Student: The target is a DUF2203 domain-containing protein from Chloroflexota: MSEKLRYFTFEQANAMVRMIRPMMAEILRLRQLILDRQPEVWPVVEKAAGNGGSREASLAAREFQRLDSLVREIQATGAVIKDINHGLVDFPAMKEEREVYLCWKYGEEEIRFWHEIDTGFASRQPWE

The starting nanobody, numbered sequentially along its chain, is: QVQLQESGGGLVQPGSSLRLSCAASGFPFVLFSMHWVRQAPGKGPEWVSSITALSLTINYATSVKGRFSISRDNPSKTLYLQMNSLRPEDSAVYYCARSESDVDNDKKVYFDYRGQGTQVTVSS

Predicted structure:
Amino acid sequence: MSEKLRYFTFEQANAMVRMIRPMMAEILRLRQLILDRQPEVWPVVEKAAGNGGSREASLAAREFQRLDSLVREIQATGAVIKDINHGLVDFPAMKEEREVYLCWKYGEEEIRFWHEIDTGFASRQPWE
Amino acid sequence: QVQLQESGGGLVQPGSSLRLSCAASGFPFVLFSMHWVRQAPGKGPEWVSSITALSLTINYATSVKGRFSISRDNPSKTLYLQMNSLRPEDSAVYYCARSESDVDNDKKVYFDYRGQGTQVTVSS
């Protein structure tokens, strides 16, 4: 059993946001780089193989591998990435003895919102 | 250039199963969230299920949870919907859709592309 047990206090989640922010920035950057590549290289990314026989295909494969590595690294903290398109991350937390998500979207300076486990970003409420 | 093509619909009896497929092209499939949406005659679109980029999160509408299973195969750029224990109220045109907006596990999702749909008819 992990000491984290997948629950963050508000302060722990905000400390984690400071660490995650640059990783998410890189994920979004790498995602855009791949999207901007010539369409012919996209099948290489789909197979997660770096051997496309061209410099462009090799670059796209490495970009994807780095992106995937960062996603896994964030997930290992106990944070739950909900969307890599807009950088949406939920942190499991307890509020008044029930499970909730503290919700952070890339671009927000800090966590200020929460939502129920079975809802999402559109249902966010101020933490205070 | 983005193309989504659904297949696998048909006319079946209640309690039957169907597996829908959606062939995707024109974008890096693995990096996008994908959805199934259905629309019955005279009704608005109803979100059915979603699977996020990198297959990180799967969600279902309450009306299909436990009966339907979404999956994706990124190398073949194919999205699937396994539909079990079909009911007459599941009859609809089923669309494969891609999301580009600020998407979460709520049912309020903007779809930037969808396919032509495949008809599922469950009749007594």

Tutor: All structures and binding effects here are computed estimates, untested by experiment.

Student: What do the binder edits S101N and D104V do? S101 grazes target D83 and H86, while D104 rests on target G120 and F121 and hydrogen-bonds to the A122 backbone.

Tutor: Predicted affinity is about the same, so the starting design stays. N101 hydrogen-bonds to target H86, but V104 only brushes F121. The gain and loss may cancel.

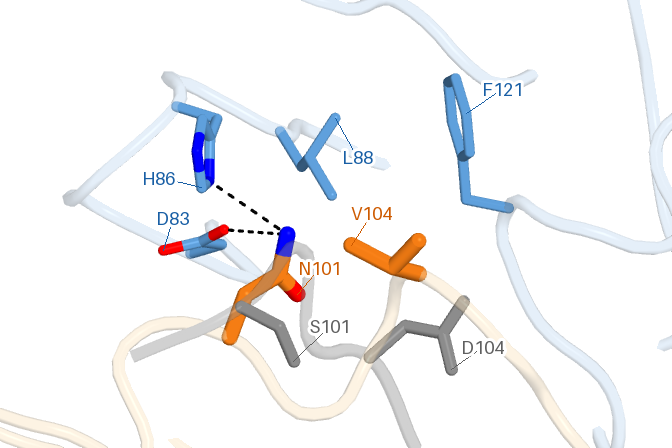
Binder edits S101N and D104V near target D83, H86 and F121, with the old binder laid onto the new pose (old side chains gray, new orange, target blue). Only one of the repeated predictions is pictured each time, with dashes for its possible hydrogen bonds; the text counts only contacts that most of the models share.

Student: How about G26I and L31I? Binder G26 skims target W42, and L31 lies against target I34 and F64.

Tutor: Predicted affinity is lower, and neither is kept. I26 still only skims W42, while I31 adds target L35 and a backbone hydrogen bond to target R31. These contacts don't explain the drop.

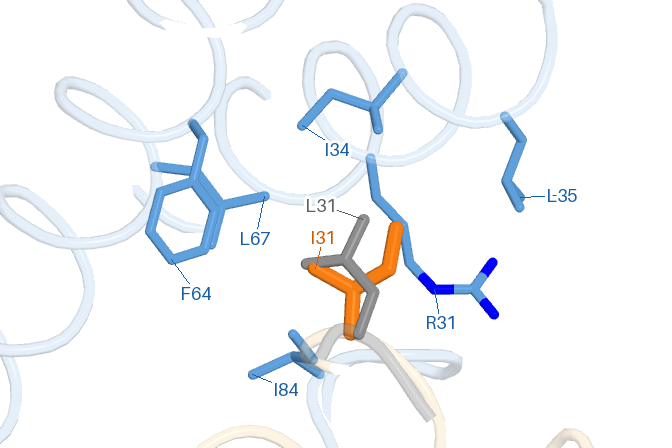
Binder edit L31I near target R31, I34, L35 and F64.

Student: And T57Y with D104E? Binder T57 lightly touches target I81 and K82, and D104 meets target G120, F121 and A122.

Tutor: Predicted affinity is higher, making this the best design so far. Y57 packs against target V80 and K82, while E104 keeps G120 and F121 and shifts its hydrogen bond to the F121 backbone. Longer reach at either position may help.

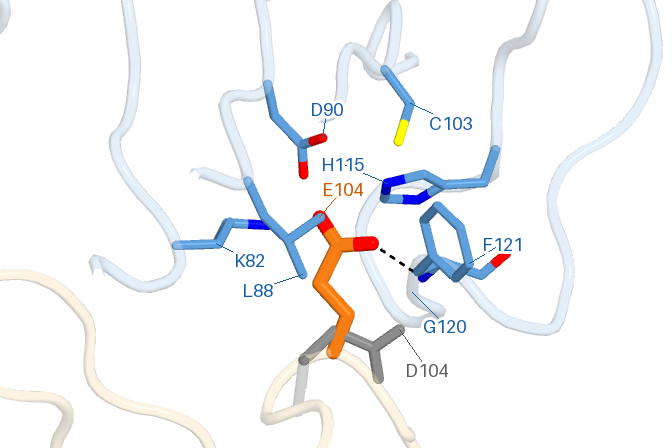
Binder edit D104E near target G120 and F121.

Student: What about adding F29I, L31Y and L56V? The backbones of binder F29 and L31 hydrogen-bond to target E46 and R31, respectively. L31 also contacts target I34 and F64, and L56 meets target V71, Q75 and I81.

Tutor: Predicted affinity is far lower, so all are dropped. No reliable pose emerges. Tyrosine might crowd the target's helices, or valine fall short of them.

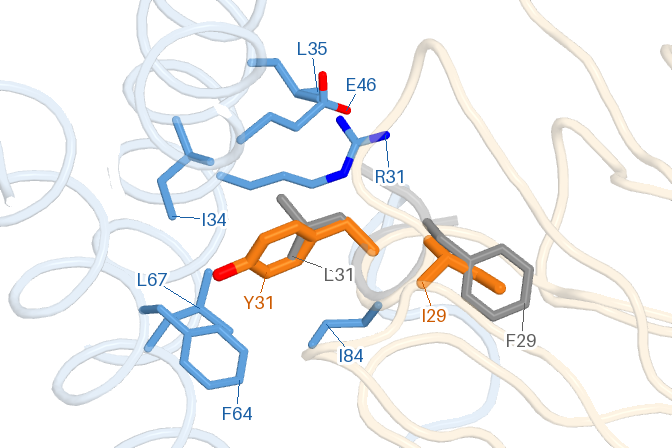
Binder edits L31Y and F29I with target I34, E46 and F64.

Student: What happens with L54G and V103G? Binder L54 sits against target F64, L67 and D68, and V103 against target D83.

Tutor: This design has far lower predicted affinity and is set aside. Its placement is uncertain, but glycines remove nonpolar surface and may loosen both loops.

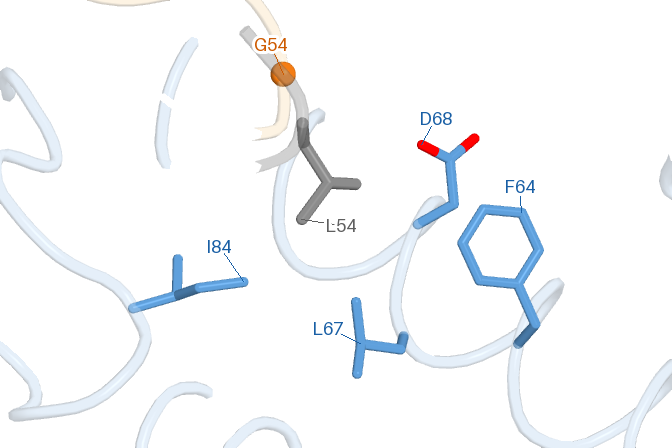
Binder edit L54G with target F64, L67 and D68.

Student: And D102T with E104Y? Binder D102 sits near target D83, another negative charge, while E104 contacts target G120 and F121.

Tutor: Predicted affinity is essentially unchanged, and neither carries forward. T102 packs against D83, Y104 moves to target K82, and binder T52 also meets K82. Relief of repulsion may offset the loss of E104's contacts.

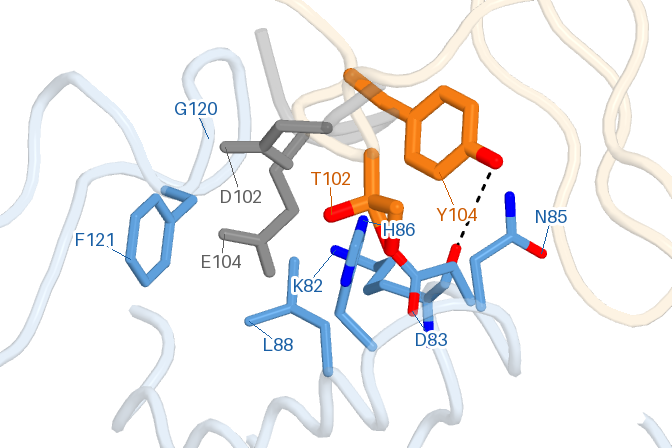
Binder edits D102T and E104Y near target K82, D83 and F121.

Student: How do P28F and L54F fare? Binder P28 rests on target L35 and W42, and L54 on target F64, L67 and D68.

Tutor: They give higher predicted affinity, and both join the best design so far. F28 spans target I34, W42, V45, E46 and F64, while F54 adds V71 and I84. Binder L31 trades target R31 and F64 for L35, and binder A53 leaves I84. The rings probably cover this largely hydrophobic surface more fully, though their separate shares are unknown.

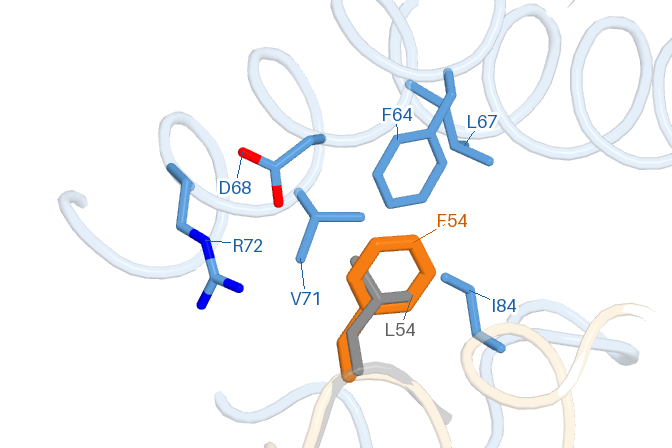
Binder edit L54F near target F64, L67, V71 and I84.

Student: What about F28R, Y57D and D106Y? Binder F28 covers that patch around W42, Y57 leans on target K82, and D106 grazes target A122 and S123.

Tutor: Predicted affinity is far lower, and the edits are discarded. There is no dependable pose, but replacing a ring with a charge among hydrophobic residues is plausibly costly.

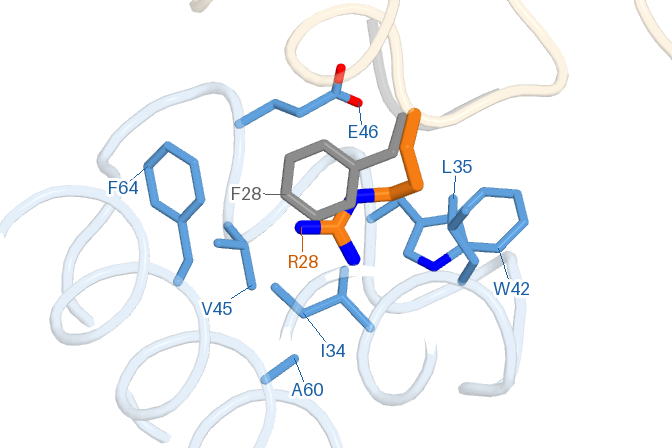
Binder edit F28R, laid onto the earlier design's pose, with target I34, W42 and F64.

Student: And F54R, L56Q and E100H? Binder F54 and L56 pack around target V71, while E100 brushes target R31, D83 and N85.

Tutor: Far lower predicted affinity rules these out. The binder cannot be placed confidently. Polar groups at 54 and 56 likely suit the nonpolar surface poorly, since they must shed water to reach it.

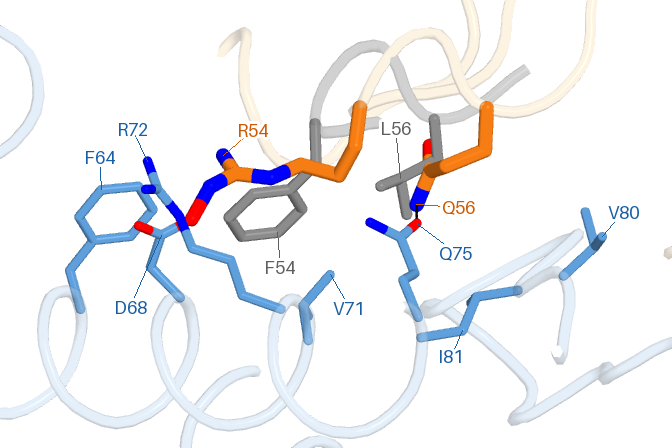
Binder edits F54R and L56Q with target F64, V71 and I81.

Student: What do L31I and Y57D do? Binder L31 touches target I34 and L35, and Y57 touches target K82.

Tutor: Predicted affinity is lower, so neither stays. I31 exchanges target I34 for R31, D57 forms a salt bridge with K82, and binder A53 and V103 gain target I84 and L88, respectively. Perhaps the bridge cannot replace the ring, or isoleucine's branching fits less well.

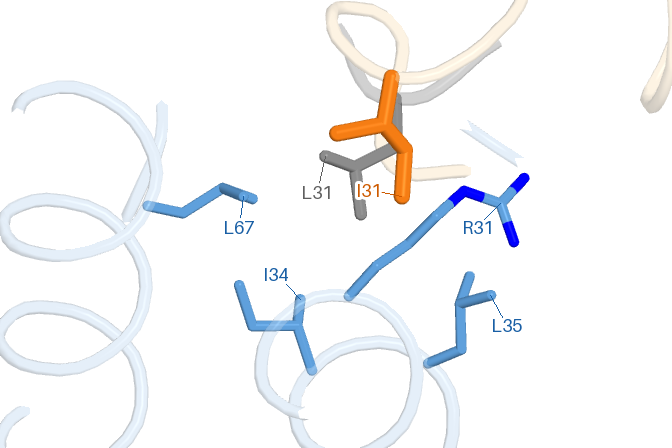
Binder edit L31I near target R31, I34 and L35.

Student: How about F29K, Y57D and D102E? Binder F29 and D102 make backbone hydrogen bonds to target E46 and D83, respectively, and Y57 contacts target K82.

Tutor: The result is far lower predicted affinity, and none is retained. Without a trustworthy pose the cause is unclear, though F29's ring may support the shape of CDR1, the first binding loop.

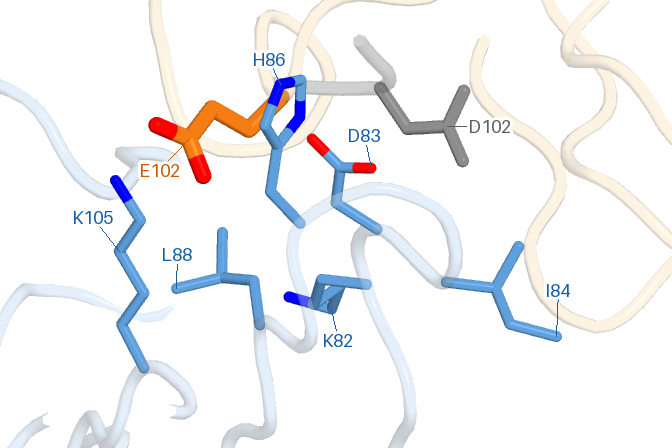
Binder edit D102E, laid onto the earlier design's pose, with target D83, H86 and K105.

Student: And Y57T with S101Y? Binder Y57 lies along target K82, and S101 hydrogen-bonds to target D83.

Tutor: Predicted affinity comes out lower, leaving the best design so far in place. T57 only grazes target V80, I81 and K82, and Y101 finds no lasting contact. Either loss could be responsible.

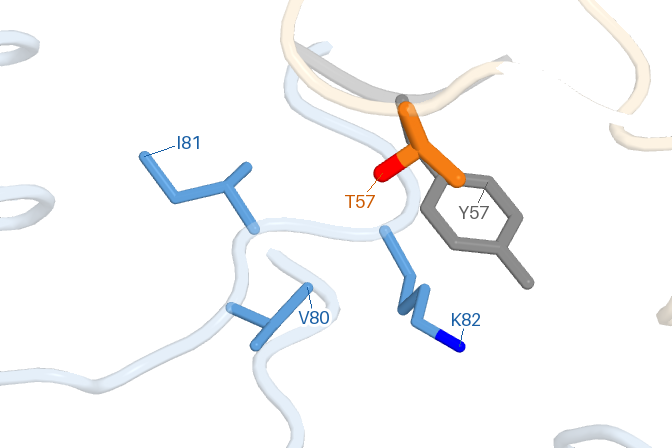
Binder edit Y57T near target V80, I81 and K82.

Student: What about F29V and F32G? Binder F29's backbone bonds to target E46, and F32 rests on target L35.

Tutor: Predicted affinity is far lower, so both phenylalanines stay. The pose is unresolved. Removing the rings may cost both packing and loop support.

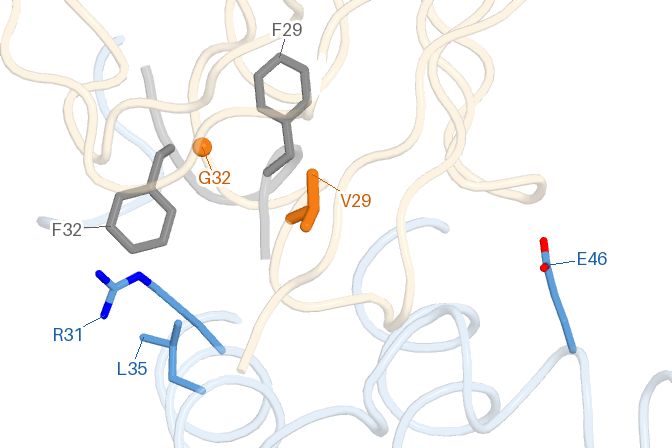
Binder edits F29V and F32G with target R31, L35 and E46.

Student: And F28I with Y57D? Binder F28 contacts target I34, W42, V45, E46 and F64, and Y57 contacts target K82.

Tutor: This pair has lower predicted affinity and is dropped. I28 retains only W42 and E46, D57 forms a salt bridge with K82, and binder S101 loses its bond to target D83. Size may matter at 28, though Y57D could also explain the decline.

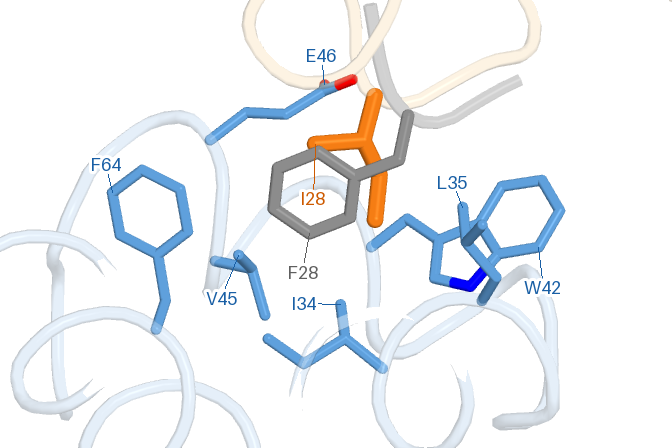
Binder edit F28I near target I34, W42, E46 and F64.

Student: What happens with F28P, F54L and N105Y? Binder F28 and F54 cover the patches around target W42 and V71, and N105 touches target T119.

Tutor: Predicted affinity is lower, and none is kept. P28 reaches just target L35 and W42, and L54 just F64 and V71. Y105 meets target L88 and F121, while binder L31 and A53 regain their earlier contacts. This fits the rings being useful, although N105Y clouds the comparison.

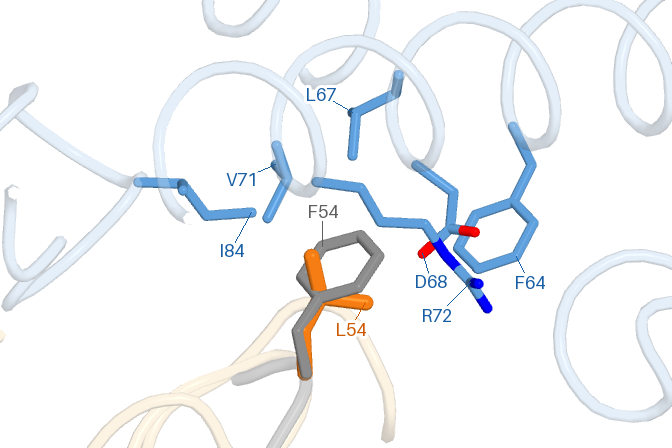
Binder edit F54L near target F64, L67 and V71.

Student: How about S55G, E100D and E104D? Binder S55 and E104 have no stable target contact in the best design so far, and E100 skims target R31, D83 and N85.

Tutor: Predicted affinity is higher, and all carry forward. D100 makes a backbone hydrogen bond to target N85, D104 meets target G120, and G55 stays free. Binder L31 and T52 gain hydrogen bonds to target R31 and K82, respectively, while S101 loses its bond to target D83. Shorter acids and a flexible glycine may help the loops settle.

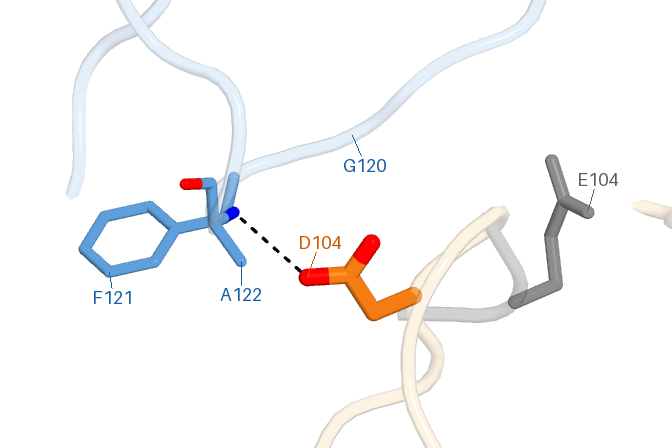
Binder edit E104D near target G120, F121 and A122.

Student: Which design is best overall?

Tutor: That one, with far higher predicted affinity than the start and a confidently modeled interface. It carries P28F, L54F, S55G, T57Y and E100D, with 104 back to aspartate: QVQLQESGGGLVQPGSSLRLSCAASGFFFVLFSMHWVRQAPGKGPEWVSSITAFGLYINYATSVKGRFSISRDNPSKTLYLQMNSLRPEDSAVYYCARSDSDVDNDKKVYFDYRGQGTQVTVSS

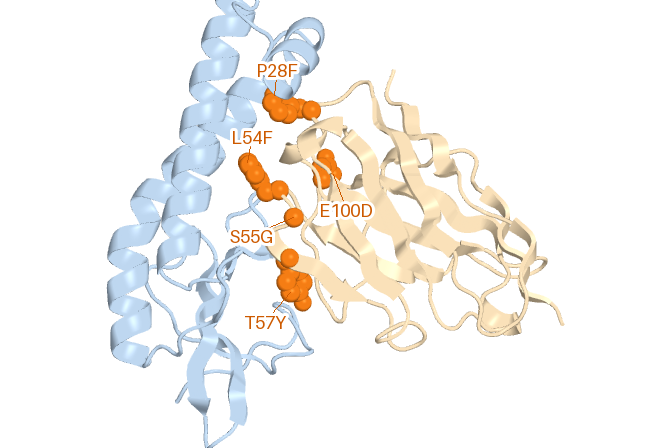
The final complex, with the target pale blue, the binder pale orange and side chains differing from the start as orange spheres.

Student: So what does this target want from a binder?

Tutor: The predictions favor broad hydrophobic coverage of its helices: aromatic rings at binder 28 and 54, against target W42, F64 and V71, supported by binder F29, L31, F32 and L56. They also favor binder Y57 against target K82, and short acidic side chains at binder 100 and 104 beside the target's loops. Because the edits come in groups, each preference is an inference. The pattern argues against shrinking the hydrophobic residues, replacing them with charges, or giving up the ring at 57 for a salt bridge.